# Substitutions in a minibinder against the Rubisco small subunit

The starting design is a 68-residue helical minibinder that sits against a loop and nearby strands of the ribulose bisphosphate carboxylase (Rubisco) small subunit from Prochlorococcus marinus subsp. pastoris. All structures and binding effects here are computed, not measured.

Target sequence: MPFQSSVGDYQTVATLETFGFLPPMTQEEIYDQIAYIIAQGWSPVIEHVHPSGSMQTYWSYWKLPFFGEKDLNLVVSELEACHRAYPDHHVRIIGYDAYTQSQGTAFAVFQGR

Starting design: ETERERRMRQLVDIFNRLGREGAFRVFLRVLAENGFDPKEVYDLSIEDLSRLVDLMTDAAEEWFRENQ

The binder's first helix gathers M8, L11, V12 and F15 around target L64, while binder N16 hydrogen-bonds to the backbone of target Y61. Binder F24, F27 and L28 in the second helix, with P38 in a later loop, surround target F67. Each variant is compared with the parent sequence, the best design so far.

## P38M

Binder loop residue P38 rests against target F67. Methionine here is predicted to be neutral and is not kept. It meets the same ring, and its extra length apparently offers no net advantage.

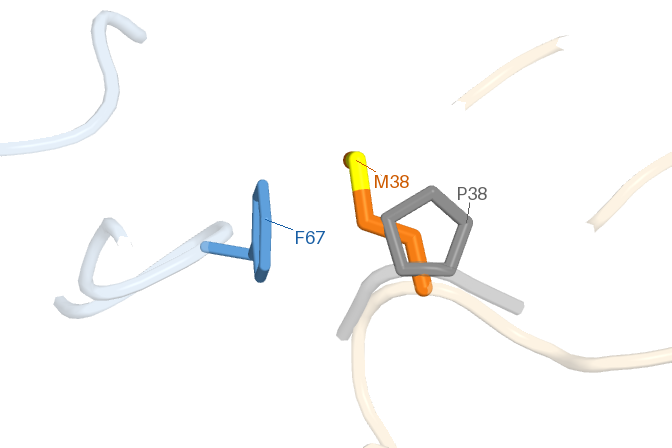
P38M beside target F67, with the old side chain gray, the new one orange and the target blue. The close-ups each come from a single predicted structure, whose polar contacts are dashed; the text follows the consensus of the predictions, so the two can differ.

## M8F

In the binder's first helix, M8 touches target L64. The variant scores level with the parent sequence, which stays. Phenylalanine also reaches L64, suggesting that either hydrophobic side chain can cover it.

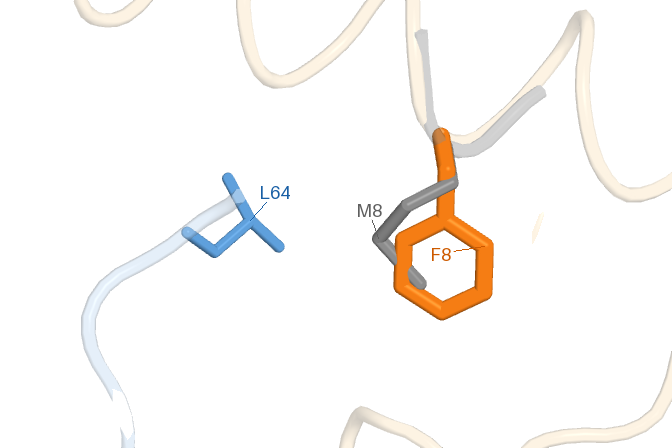
M8F beside target L64.

## R20K and F24M

Binder loop residue R20 forms a salt bridge with target E47, hydrogen-bonds to Q103 and lies near Y58 and the like-charged R92. Binder F24 contacts target V45, Y61, P65, F67 and Y96.

The pair is predicted to strengthen binding, and both substitutions are carried forward. Lysine keeps the salt bridge but loses the hydrogen bond, while methionine retains target P65, F67 and Y96. A flexible chain may fit this hydrophobic patch better than a rigid ring, though neither substitution is tested alone.

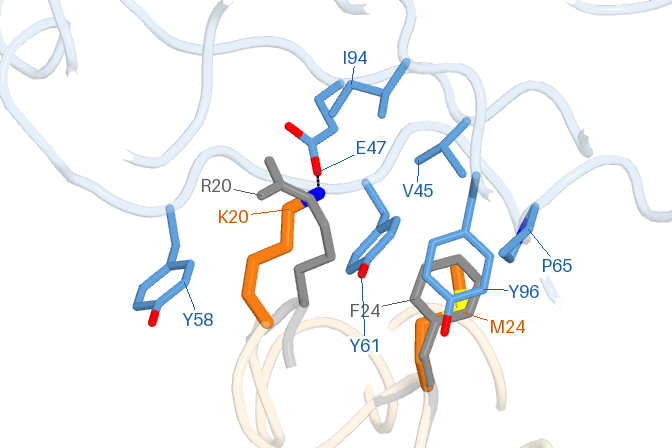
R20K and F24M among target V45, E47, Y58, Y61, P65 and Y96.

## P38A

Binder P38 still lies against target F67. Alanine is expected to make little difference and is not adopted. Even its methyl group reaches the ring, so this contact seems to need little bulk.

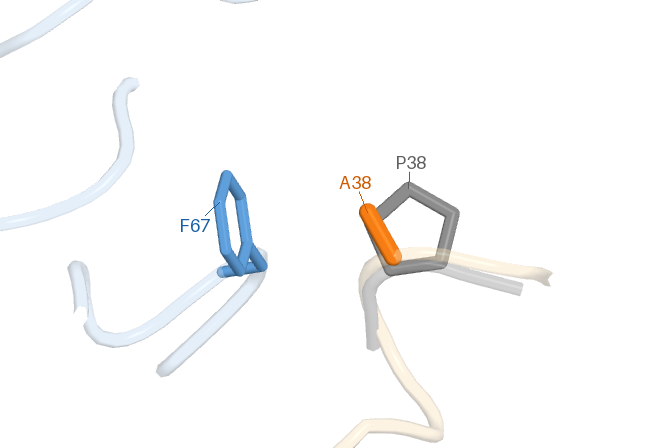
P38A beside target F67.

## Y42T

Binder loop residue Y42 touches target L64 and F66 and hydrogen-bonds to the L64 backbone. Threonine is predicted to be neutral, and tyrosine stays. The shorter residue has no steady target contact. New interactions, binder K20 with target Q103 and binder K39 with target F67, may compensate.

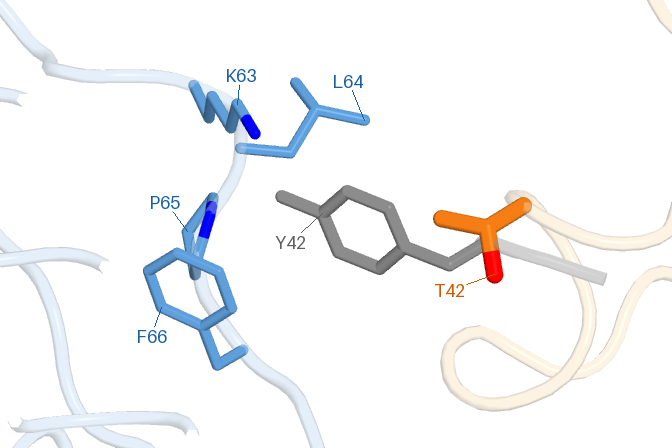
Y42T with target K63, L64, P65 and F66.

## K20E, P38L and K39Q

Binder K20 pairs with target E47 near Y58 and R92, while binder P38 and K39 touch target F67 and G68, respectively. This variant scores above the parent sequence and replaces it.

Glutamate forms a salt bridge with target R92, at the price of lying near the negative E47. Leucine keeps the F67 contact, glutamine only grazes the target, and binder Y42 gains a hydrogen bond to the backbone of target P65. The switch of charge partner may help, but the credit belongs to the set.

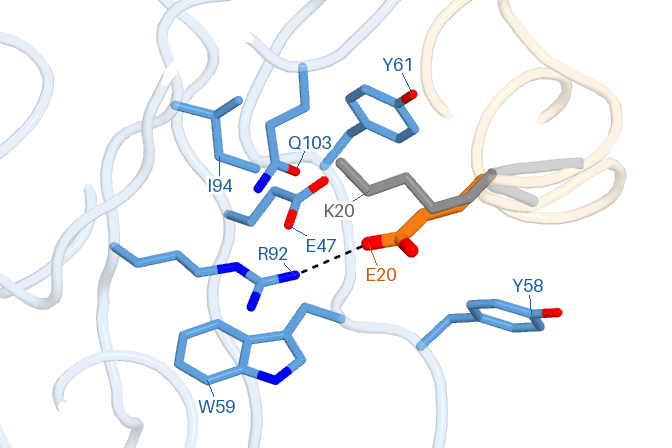
K20E with target E47, Y58, R92 and Q103.

## F15V, L28E and Q39K

Binder F15 lies against target Y61, L64 and P65, binder L28 meets target Q101, and binder Q39 brushes target F67 and G68. The combination is predicted to be strongly deleterious and is dropped. The binder can no longer be placed reliably. Since earlier parents carry lysine at 39, the likelier causes are the lost aromatic ring or the new charge near a hydrophobic patch.

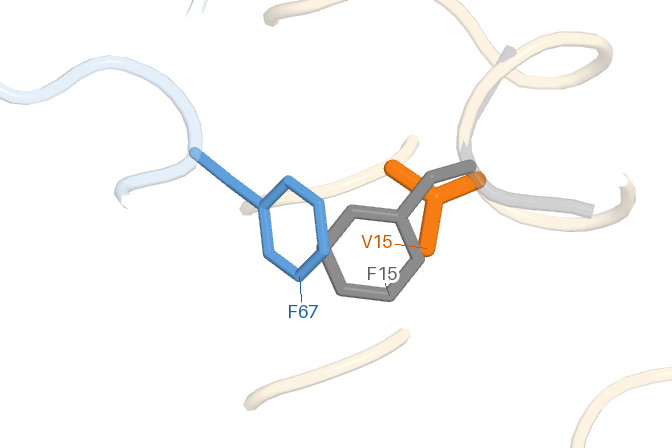
F15V near target F67, with the old binder superimposed on the new pose.

## A23V

In the binder's second helix, A23 sits against target Y61. Valine is expected to hurt greatly, so alanine stays. No dependable binding arrangement emerges. The space beside the tyrosine may be too tight for a branched side chain, and valine also favors helices less.

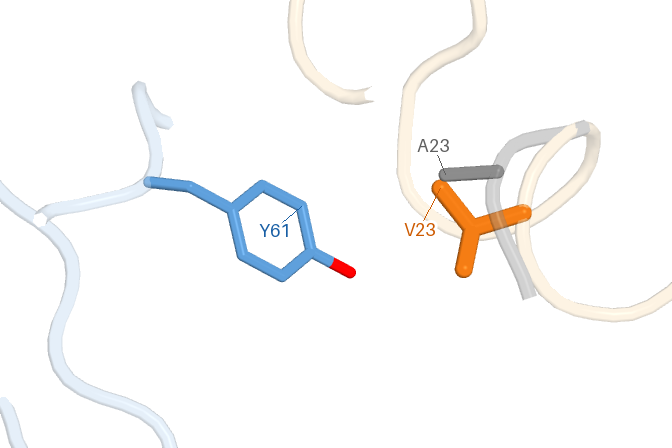
A23V beside target Y61.

## L11V, V12L and Y42I

Binder L11 touches target L64, and binder V12 meets target Y61, K63 and L64. Binder Y42 contacts target F66 and hydrogen-bonds to the neighboring backbone. The variant scores far below the parent sequence and is discarded.

Valine keeps L64 and leucine adds target W62, but isoleucine makes no steady contact. The lost hydrogen bonds may matter, yet the earlier neutral Y42T cautions against blaming them alone.

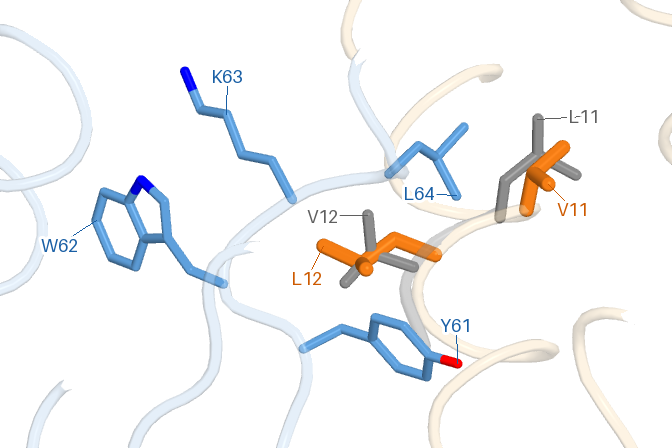
V12L and L11V with target Y61, W62, K63 and L64.

## R25P

Binder R25, early in the second helix, has no steady target contact. Proline is predicted to be slightly beneficial and joins the parent sequence. It only skims target Q101, which hardly explains the gain. Its rigid ring might help set the start of the helix.

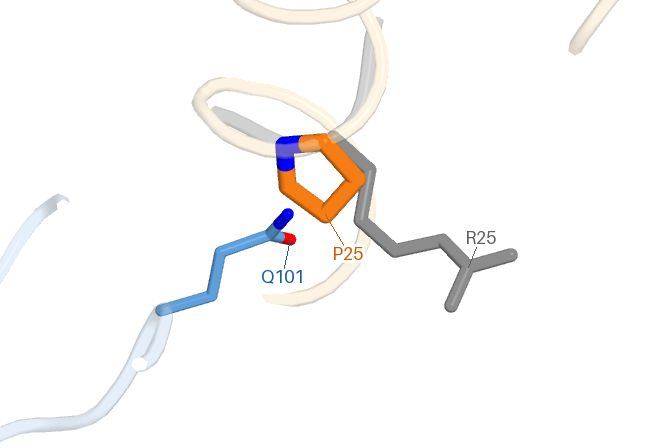
R25P near target Q101.

## E21G and L28F

Binder loop residue E21 leans on target Y58, and binder L28 on target Q101. Together the substitutions are predicted to destabilize the complex markedly, and neither is kept.

Glycine loses its contact, while phenylalanine reaches target F67, Y96 and Q101. However, binder M8, A23 and M24 come away from target L64, Y61 and F67, respectively. The ring may displace its neighbors, or glycine may loosen the loop.

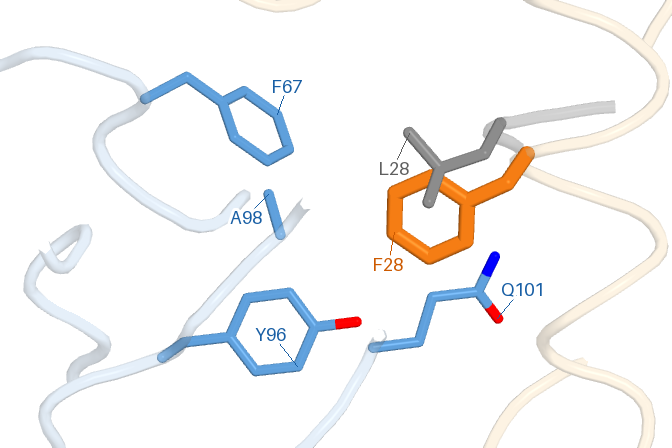
L28F with target F67, Y96, A98 and Q101.

## V12Y and L38E

Binder V12 contacts target Y61, K63 and L64, and binder L38 touches target F67. The variant scores about the same as the parent sequence and is set aside. Tyrosine retains K63 and L64, and glutamate still meets F67. Both positions may be exposed enough for polar tips to reach water.

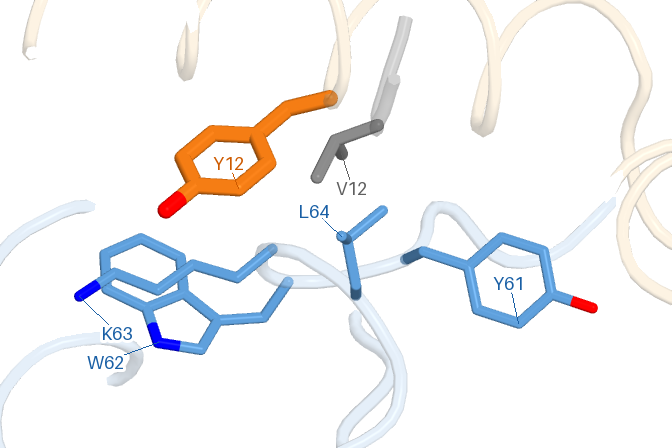
V12Y with target Y61, W62, K63 and L64.

## R7Y

In the binder's first helix, R7 makes no lasting contact with the target. Tyrosine is expected neither to help nor to hurt, and arginine remains. The new ring also finds no partner, probably because the position lies outside the interface.

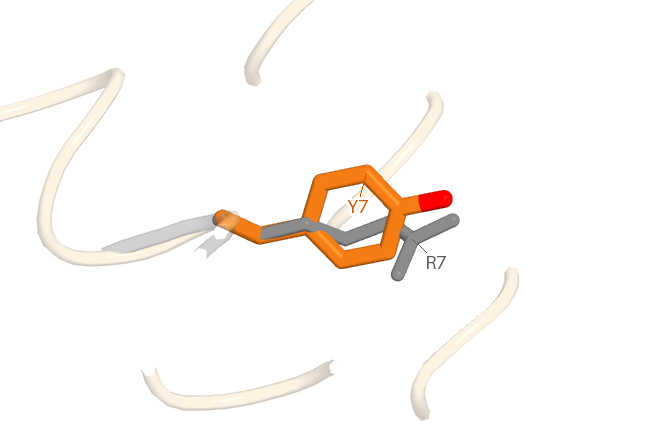
R7Y, with no target residue close enough to draw.

## N16K

Binder N16 touches target S60 and Y61 and hydrogen-bonds to the Y61 backbone. Lysine is predicted to weaken binding sharply and is rejected. The binder's placement becomes uncertain. A short amide probably fits this backbone site in a way that a long, charged chain cannot.

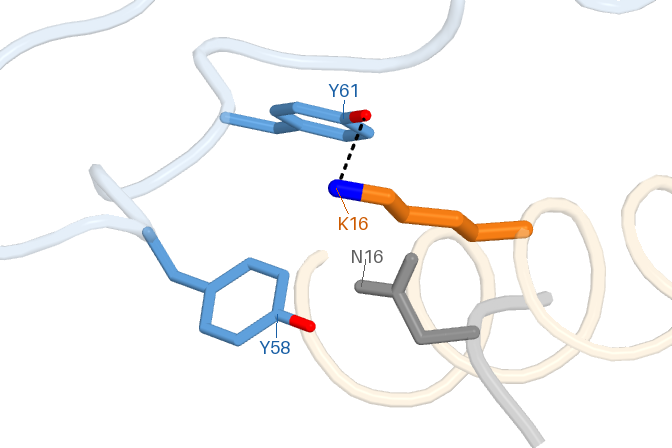
N16K near target Y58 and Y61, with the old binder superimposed on the new pose.

## E21W and L38Y

Binder loop residues E21 and L38 touch target Y58 and F67, respectively. The variant scores far below the parent sequence and is dropped, with no trustworthy structure to interpret. Position 38 accepts varied side chains, so suspicion leans toward tryptophan at 21, though either ring could be too bulky.

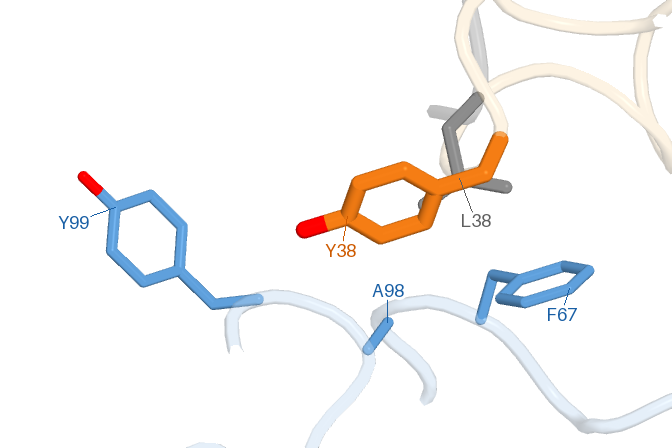
L38Y with target F67, A98 and Y99.

## E20L and Y42M

In the current parent sequence, binder E20 touches target Y58 but no longer shows its salt bridge. Binder Y42 holds target F66 and the backbone of L64 and P65. The pair is expected to hurt substantially and is not retained.

Leucine contacts target Y58 and Q103, methionine finds no steady partner, and binder A23 loses target Y61. A hydrophobic residue may suit the charged surroundings of position 20 poorly, but its effect cannot be separated from the loss of tyrosine.

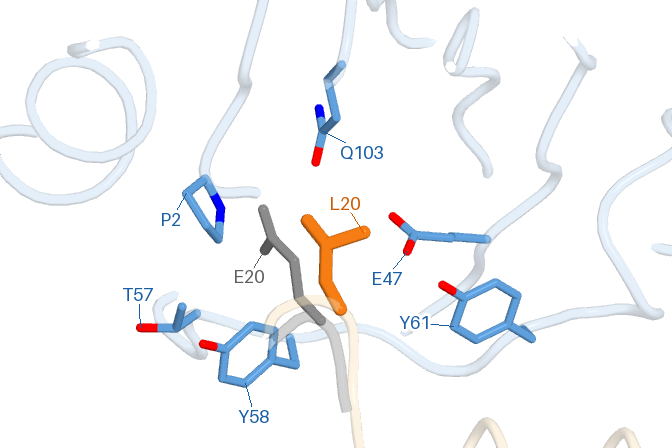
E20L with target E47, Y58, Y61 and Q103.

## M24Y

Binder M24 nestles among target P65, F67 and Y96. Tyrosine is predicted to be strongly deleterious, so methionine stays. The ring trades target F67 for Y61, while binder E21 and A23 lose their contacts. Since phenylalanine reaches F67 from here in the starting design, the added hydroxyl may be as much of a problem as the bulk.

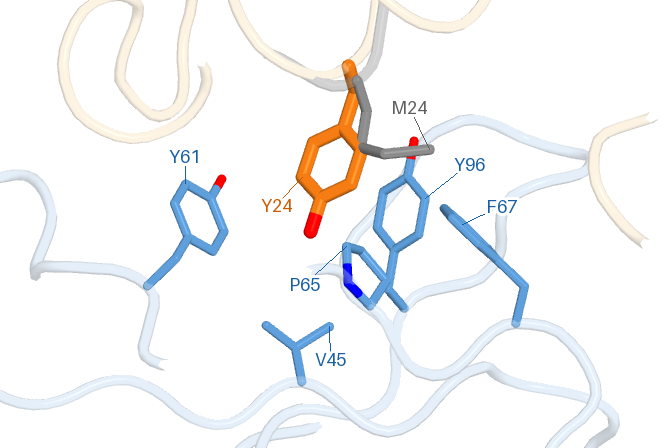
M24Y among target V45, Y61, P65, F67 and Y96.

## The final design

The best design carries R20E (by way of lysine), F24M, R25P, P38L and K39Q. It scores far above the start, and its interface is predicted with confidence.

Final sequence: ETERERRMRQLVDIFNRLGEEGAMPVFLRVLAENGFDLQEVYDLSIEDLSRLVDLMTDAAEEWFRENQ

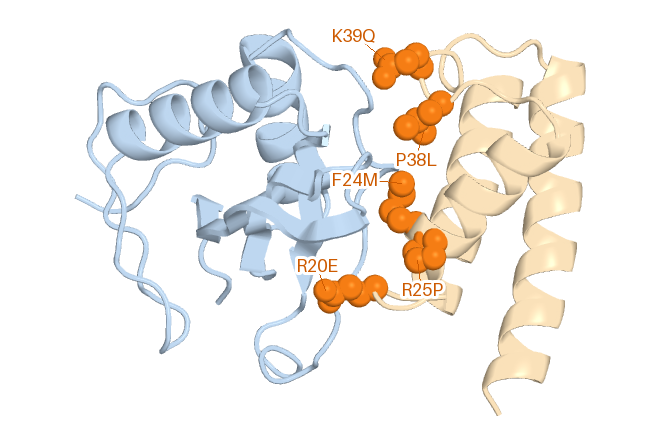
The final complex, with the target pale blue, the binder pale orange and side chains that differ from the start as orange spheres.

## What this target wants from a binder

The predictions favor hydrophobic cover for the target loop from Y61 to F67. Binder M8, L11, V12 and F15 surround target L64, while binder M24, F27 and L38 meet target F67. Single substitutions argue most clearly for a short hydrogen-bonding amide at binder position 16, a tiny side chain at 23 and flexible methionine at 24, with a slight preference for proline at 25.

Combined substitutions suggest, less firmly, keeping the binder's aromatic F15, glutamates at 20 and 21, and leucine at 28. Binder Y42 supplies hydrogen bonds to the target backbone, though an earlier parent tolerates its loss. Binder positions 7, 8 and 38 appear more permissive.

The predictions disfavor lysine at 16, valine at 23 and tyrosine at 24, and they caution against bulk that gains contacts at its neighbors' expense.